# Side-chain substitutions in a minibinder against a RusA endodeoxyribonuclease

The target was a RusA family crossover junction endodeoxyribonuclease from Lactobacillales.

Target sequence: MKFVIDIEPKPQARHRSTIKNGRISTYEDKEMKFWKKNLAYLINAQKPECWANCALKMVITFFIRPPQYISKVKKNQEALEAESMLVMVKPDLDNYEKALMDAINGICYYDDGQVAKKSARKIYSNNPRIEFEISKI

Starting binder: GLQELLDSLAAVRRLIAFTGRFIRRLEADIANPRVPGDTRAAARRLRAEGVYDYGEPERDARELEREIAEVRAQ

The two are predicted to dock like this:
């Protein structure tokens, strides 16, 4: 199954033993919850199969909106148009993967442990989105 | 402190904007007869569930604006 999802990629917040403003944490948790629900809605509208009892492979690309210090530089435009500029800054790739894999649990598979093989990348794009393919091994 | 309040206001404003965009998408799908009926039904459920899950972030933003004004008046 192959998906192109018109949603800005969102990294999973990693909770740590740090003191944080409770209001900020509450709003961030609600935003993450709503993002996952909207992602699930967008994928379900494409009529996915939910695969049980098999090993799965995922190939994922996160298309990240470039910050102004990237997008305003004239010499970057060819790479941005080609979608060939890898993102080398935080948030970390595994946080983007975590958010996606949680959101599609019960939609594409019943247990994310079924994903035995995975590759992912994050790249800058003026067209932010998530593309992923999931297949039986 | 003031910076914590400003950061909190920025966070709730992002939530409001984020929620607003998704609600508008859901409403567009609900109103579009080219969208399958089961997908439109799912959009109605998510819209209703979304309101239940979000609380009153606009009220929270107004309260934060008042708190910031109070701190600035000190």
């Amino acid at each position: 199954m192959k998906f192109v999802i018109d949603i800005e990629p969102k990294p999973q917040a990693r909770h740590r033993s740090t003191i944080k403003n409770g209001r900020i944490s509450t709003y961030e948790d609600k935003e993450m919850k709503f993002w996952k629900k909207n992602l699930a809605y967008l994928i379900n509208a494409q009529k996915p199969e939910c695969w049980a009892n098999c090993a799965l492979k995922m190939v994922i690309t996160f298309f990240i909106r470039p910050p102004q210090y990237i997008s305003k530089v004239k010499k970057n435009q060819e790479a941005l148009e080609a979608e060939s500029m890898l993102v080398m800054v935080k948030p970390d790739l595994d946080n983007y993967e975590k958010a996606l894999m949680d959101a599609i649990n019960g939609i594409c598979y019943y247990d994310d442990g079924q994903v035995a093989k995975k590759s992912a990348r994050k790249i800058y794009s003026n067209n932010p989105r998530i593309e992923f393919e999931i297949s039986k091994i | 402190g003031l910076q914590e309040l400003l950061d909190s206001l920025a966070a709730v404003r992002r939530l409001i904007a984020f929620t607003g965009r998704f609600i508008r998408r859901l409403e567009a799908d609900i109103a579009n007869p080219r969208v399958p009926g089961d997908t439109r039904a799912a959009a109605r459920r998510l819209r209703a569930e979304g309101v239940y899950d979000y609380g009153e972030p606009e009220r929270d933003a107004r309260e934060l604006e008042r708190e910031i004004a109070e701190v600035r008046a000190q």

All structures and effects on binding below were computed predictions, not measurements.

## 1. D60R

Binder Asp60, in helix 2, touched and hydrogen-bonded to target Tyr27. Probably, D60R left the binder holding the target less tightly. Arg60 still touched Tyr27 but lost the hydrogen bond and lay beside target Arg23, where like charges may have repelled.

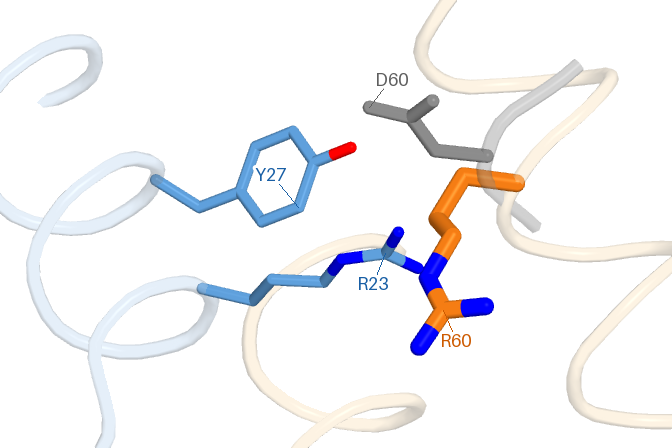
D60R with target Arg23 and Tyr27, showing the old side chain in gray, the new in orange and target residues in blue. The close-ups each come from a single predicted structure, whose polar contacts are dashed; the discussion ignores those that don't recur across predictions.

## 2. Y54W

Binder Tyr54, in helix 2, rested against target Phe34. In predicted binding, the Y54W variant was essentially unchanged. Trp54 met the same ring, so the extra bulk apparently added little.

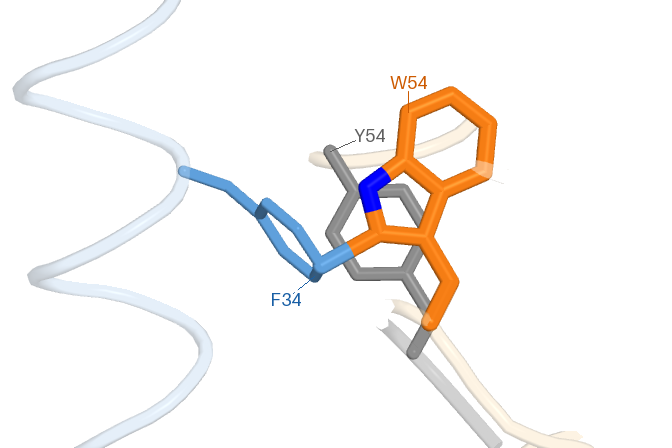
Y54W with target Phe34.

## 3. S8E/G50L/D60R

Binder Ser8, in helix 1, hydrogen-bonded to target Asn21 and touched Arg23. In helix 2, Gly50 had no lasting contact and Asp60 bonded to target Tyr27. According to the structural model, S8E/G50L/D60R increased binding, and it became the working design.

Glu8 formed a salt bridge with target Arg23 and a hydrogen bond with Tyr27, while Leu50 reached target Phe34. Arg60 again lay near Arg23. Since D60R alone had been unfavorable, the gain presumably required Glu8, Leu50 or both.

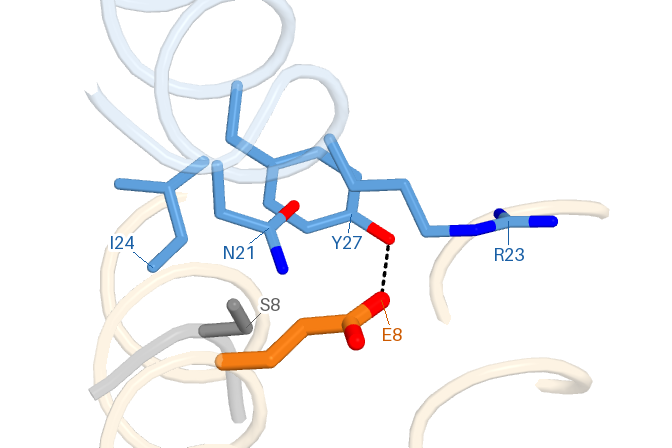
S8E with target Asn21, Arg23, Ile24 and Tyr27.

## 4. D53H

Binder Asp53, in helix 2, now lay against target Phe34. With D53H, the binder was expected to bind more tightly, and the substitution joined the working design. His53 kept the same partner, so the contacts did not explain the gain, although a ring may suit an aromatic neighbor better than a carboxylate does.

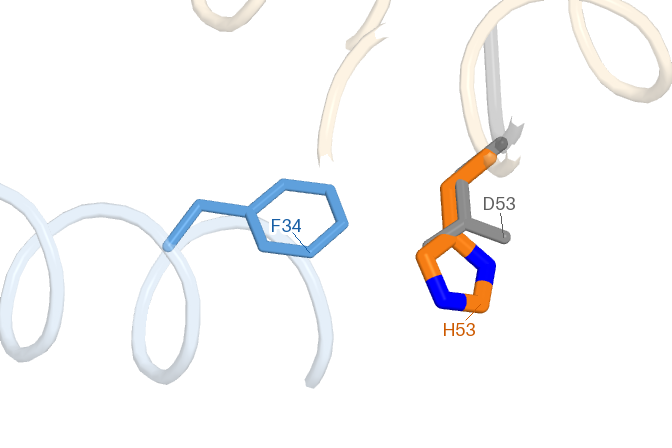
D53H with target Phe34.

## 5. E8D/V12L/F22I

In helix 1, binder Glu8 engaged target Arg23 and Tyr27, Val12 touched Tyr27, and Phe22 met Ile7, Trp35 and Asn38. Probably, E8D/V12L/F22I left the binder holding the target far less tightly.

The binder shifted. The shorter Asp8 had no stable partner, Leu12 met target Glu31, and Ile22 met target Asn38, Tyr41 and Leu42. No single substitution could be blamed.

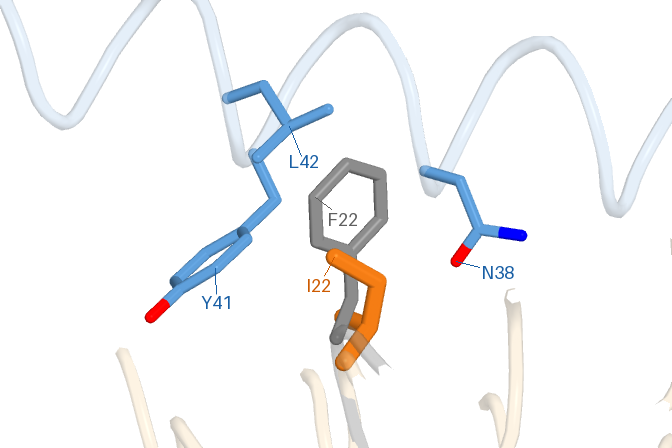
F22I with target Asn38, Tyr41 and Leu42, the old binder laid onto the new pose.

## 6. L46Y

Binder Leu46, in helix 2, touched target Lys37, Asn38 and Tyr41. In predicted binding, the L46Y variant was improved, and it became the working design. Tyr46 lay against target Lys37 and Asn38, hydrogen-bonding to Asn38 and to the backbone at Phe34 and Asn38. A large ring bearing a polar group seemed to suit this partly polar surface.

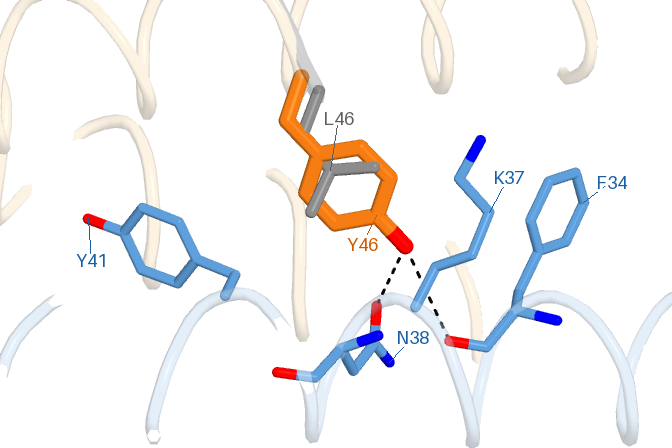
L46Y with target Phe34, Lys37, Asn38 and Tyr41.

## 7. E8K

Binder Glu8 formed a salt bridge with target Arg23 and a hydrogen bond with Tyr27. According to the structural model, E8K decreased binding. Lys8 lost both and only grazed Arg23, suggesting that this site wanted a negative charge within reach of the arginine.

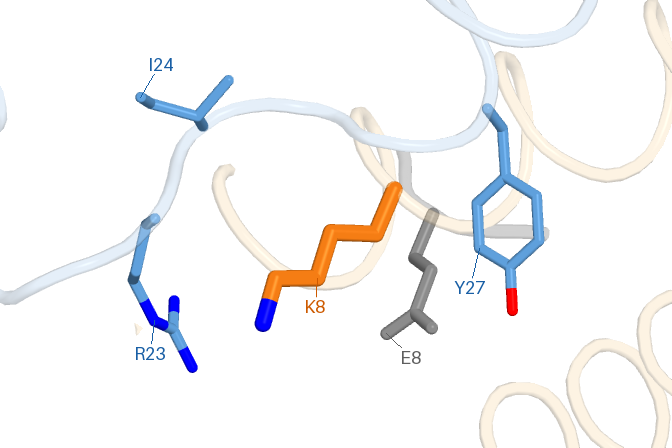
E8K with target Arg23, Ile24 and Tyr27.

## 8. D7F

Binder Asp7, in helix 1, only brushed target Ile24. With D7F, the binder was expected to bind about as before. Phe7 made equally little contact, so its hydrophobic ring probably had little to bury itself against.

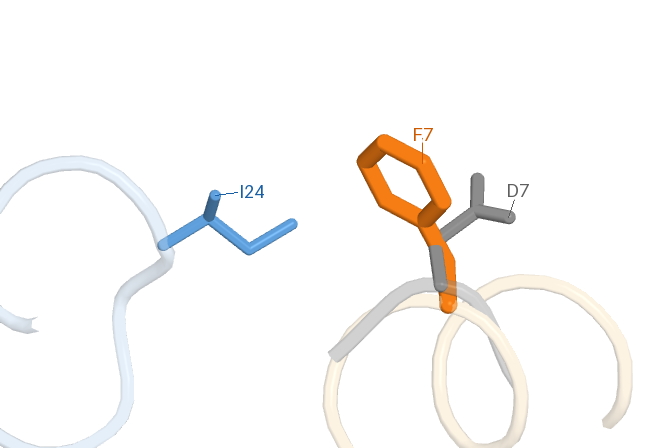
D7F with target Ile24.

## 9. D7N

This variant swapped binder Asp7, at the fringe of target Ile24, for its neutral amide. Probably, D7N left the binder holding the target about as tightly. Asn7 remained peripheral, and charge seemed to matter as little here as size.

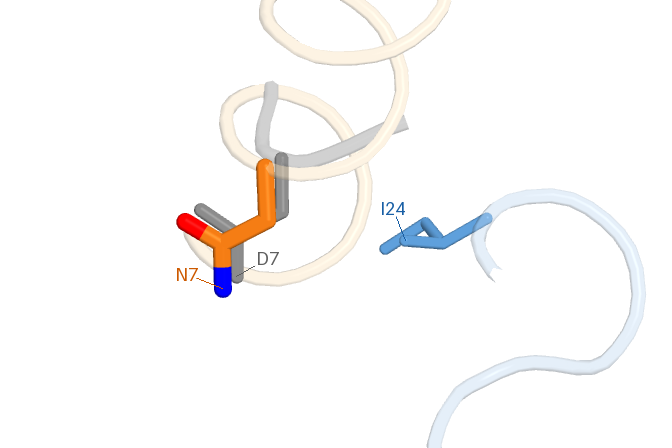
D7N with target Ile24.

## 10. D29Y

Binder Asp29, in helix 1, hydrogen-bonded to target Tyr41. In predicted binding, the D29Y variant was impaired. Tyr29 hardly reached Tyr41, and binder Thr39 lost its contacts with target Tyr41, Ala45 and Lys47. The bulky ring may have unsettled this end of the interface as well as removing the hydrogen bond.

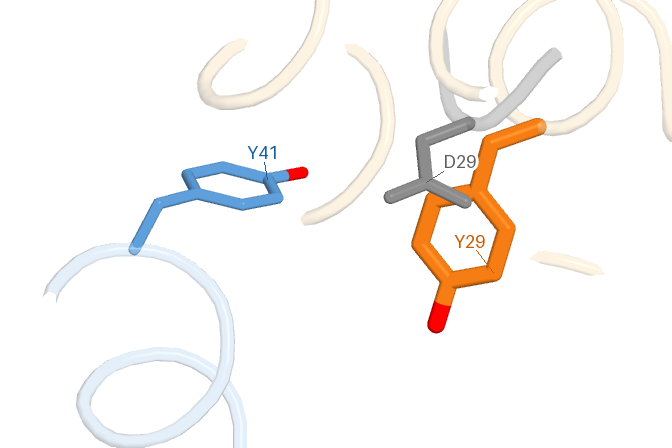
D29Y with target Tyr41.

## 11. A11G/R14E/L50Y

In helix 1, binder Ala11 touched target Ile24 and Arg14 formed a salt bridge with target Glu31. In helix 2, Leu50 rested on target Phe34. According to the structural model, A11G/R14E/L50Y decreased binding.

Gly11 lost Ile24, and Glu14 faced the like charge of Glu31. Tyr50 hydrogen-bonded to target Asn38 and the Phe34 backbone, but binder Tyr46 lost its own bonds there, as though the tyrosines competed. Any of these could have contributed.

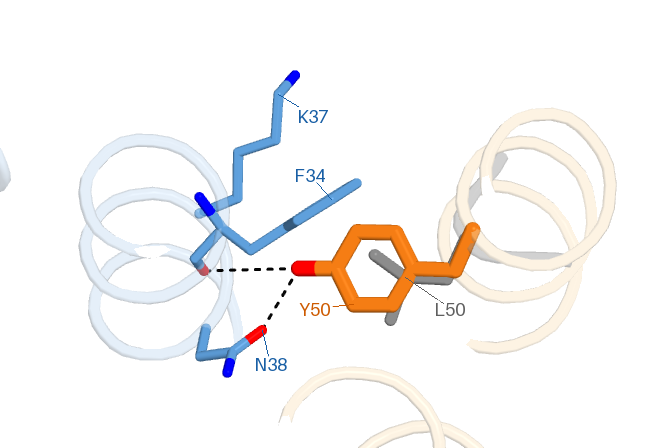
L50Y with target Phe34, Lys37 and Asn38.

## 12. A42S

Binder Ala42, in helix 2, made glancing contact with target Tyr41. With A42S, the binder was expected to bind much as before. Ser42 stayed just as marginal, and its hydroxyl apparently found no partner on the target.

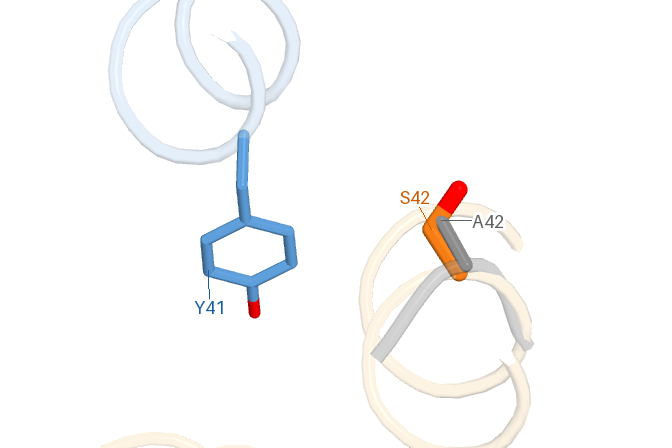
A42S with target Tyr41.

## 13. A11P/F22L/E56L

Binder Ala11 touched target Ile24, and Phe22 lay against target Asn38, Tyr41 and Leu42. Binder Glu56, in helix 2, formed salt bridges with target Arg23 and Lys30. Probably, A11P/F22L/E56L left the binder holding the target far less tightly.

The binder could not be placed reliably, so new contacts were unknown. Proline tends to break helices, and the leucines removed a ring and a charge, but these effects were not separated here.

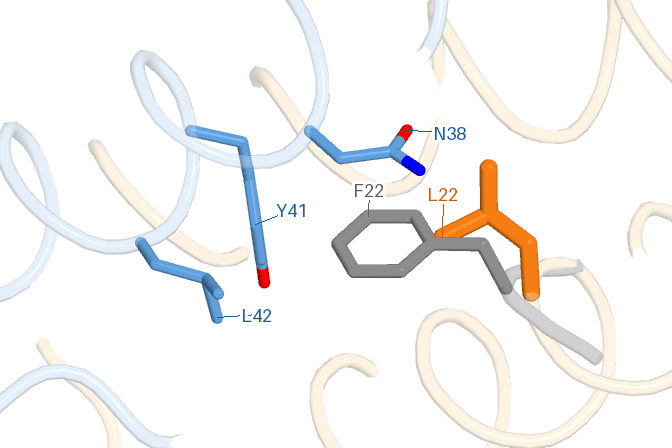
F22L with target Asn38, Tyr41 and Leu42, the variant laid onto the earlier design's pose.

## 14. E49K

Binder Glu49, in helix 2, formed a salt bridge with target Lys37. In predicted binding, the E49K variant was severely impaired. No dependable binding arrangement emerged. The likeliest reason was that reversing the charge turned attraction to Lys37 into repulsion.

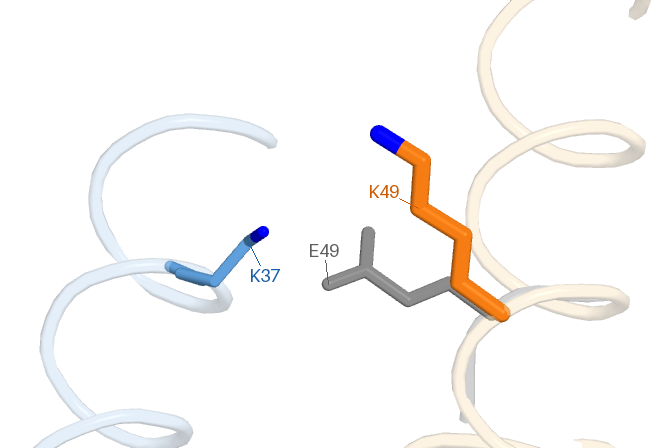
E49K with target Lys37, the variant laid onto the earlier design's pose.

## 15. F22L

Binder Phe22, which lay against target Asn38, Tyr41 and Leu42, was now changed alone. According to the structural model, F22L greatly decreased binding, leaving the binder's position uncertain. Leucine is also hydrophobic, so the ring's size and flat shape probably mattered. This substitution alone could have accounted for the loss in variant 13.

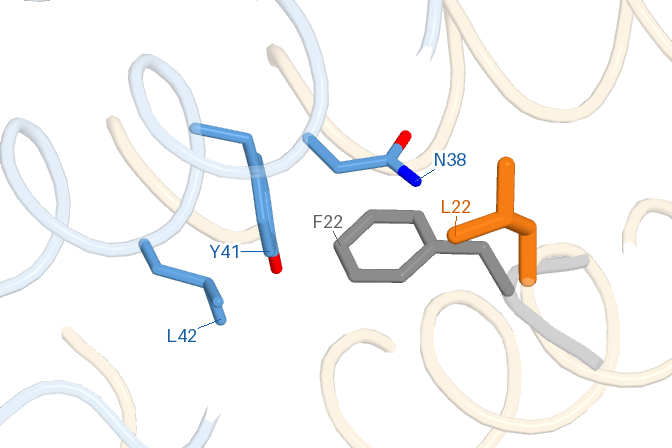
F22L with target Asn38, Tyr41 and Leu42, the variant laid onto the earlier design's pose.

## 16. Y46W

Binder Tyr46 touched target Lys37 and hydrogen-bonded to Asn38 and the nearby backbone. With Y46W, the binder was expected to bind about as before, so Tyr46 stayed. Trp46 lost the backbone bonds but kept a hydrogen bond to Asn38 and lay against target Phe34 and Lys37. Either polar aromatic seemed adequate.

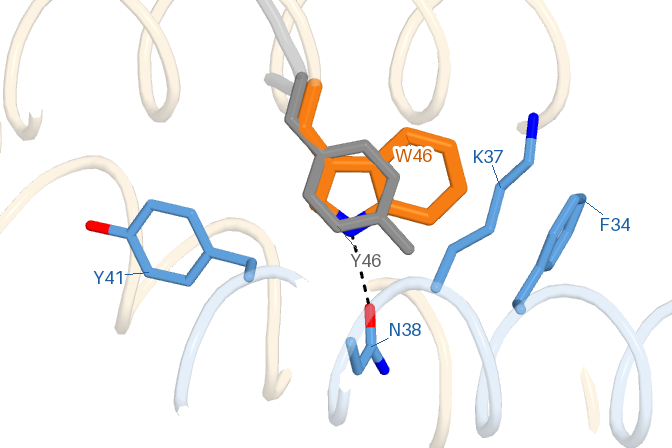
Y46W with target Phe34, Lys37, Asn38 and Tyr41.

## 17. E8D/F18W/F22M

In helix 1, binder Glu8 engaged target Arg23 and Tyr27, Phe18 lay against Glu31, Phe34 and Trp35, and Phe22 met Asn38, Tyr41 and Leu42. Probably, E8D/F18W/F22M left the binder holding the target far less tightly.

Asp8 again had no stable partner, Trp18 moved to target Asn38, and Met22 kept only Leu42. Binder Arg25 also lost its hydrogen bond to the backbone of target Asp6. The loss fitted a need for Phe22, although the causes were not isolated.

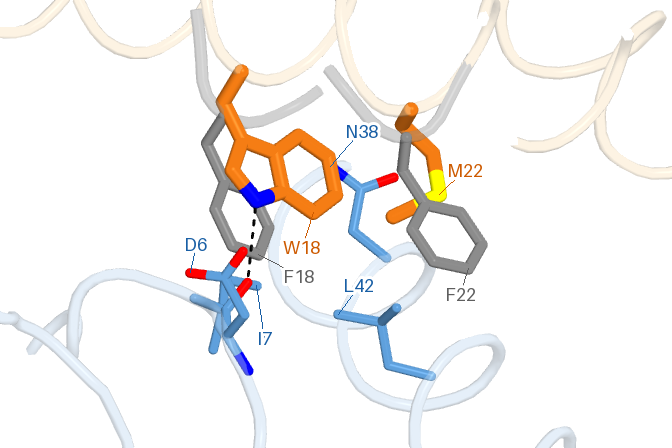
F18W/F22M with target Asp6, Ile7, Asn38 and Leu42, the old binder laid onto the new pose.

## What the predictions favored

The best design was variant 6, carrying S8E/L46Y/G50L/D53H/D60R. It had a confidently modelled interface and was predicted to bind far better than the starting binder.

Final binder: GLQELLDELAAVRRLIAFTGRFIRRLEADIANPRVPGDTRAAARRYRAELVYHYGEPERRARELEREIAEVRAQ

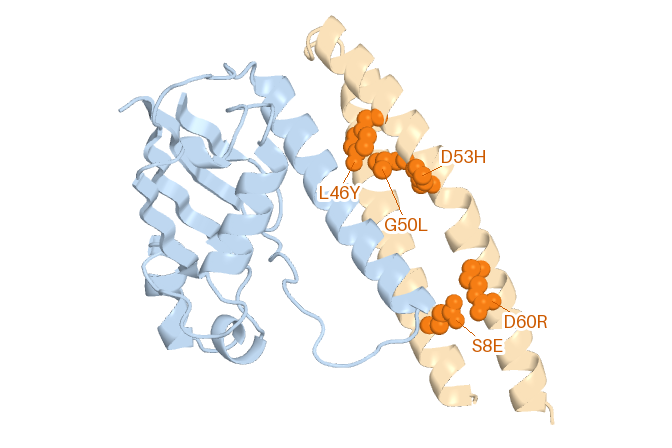
The whole final complex, with the target pale blue, the binder pale orange and side chains that differ from the start as orange spheres.

The predictions favored an aromatic center facing the target's helical stretch from Glu31 to Leu42. Binder Phe22 was present in every well-performing design, and position 46 suited a hydrogen-bonding aromatic, tyrosine or tryptophan, beside target Asn38. Histidine was preferred to aspartate at 53, against target Phe34. Binder Phe18 and Leu50 also met that ring, though neither was tested alone.

Around this center, the predictions favored matched polar partners: binder Glu8 for target Arg23 and Tyr27, Glu49 for target Lys37, and Asp29 for target Tyr41. Binder positions 7, 42 and 54 tolerated the changes tried, without gain.

The substitutions to avoid were lysine at 8 or 49, tyrosine at 29 and leucine at 22. Aspartate at 8 and isoleucine or methionine at 22 appeared only in poorly performing combinations. Arg60 was unfavorable alone, so its presence in the final design did not show that this target wanted it.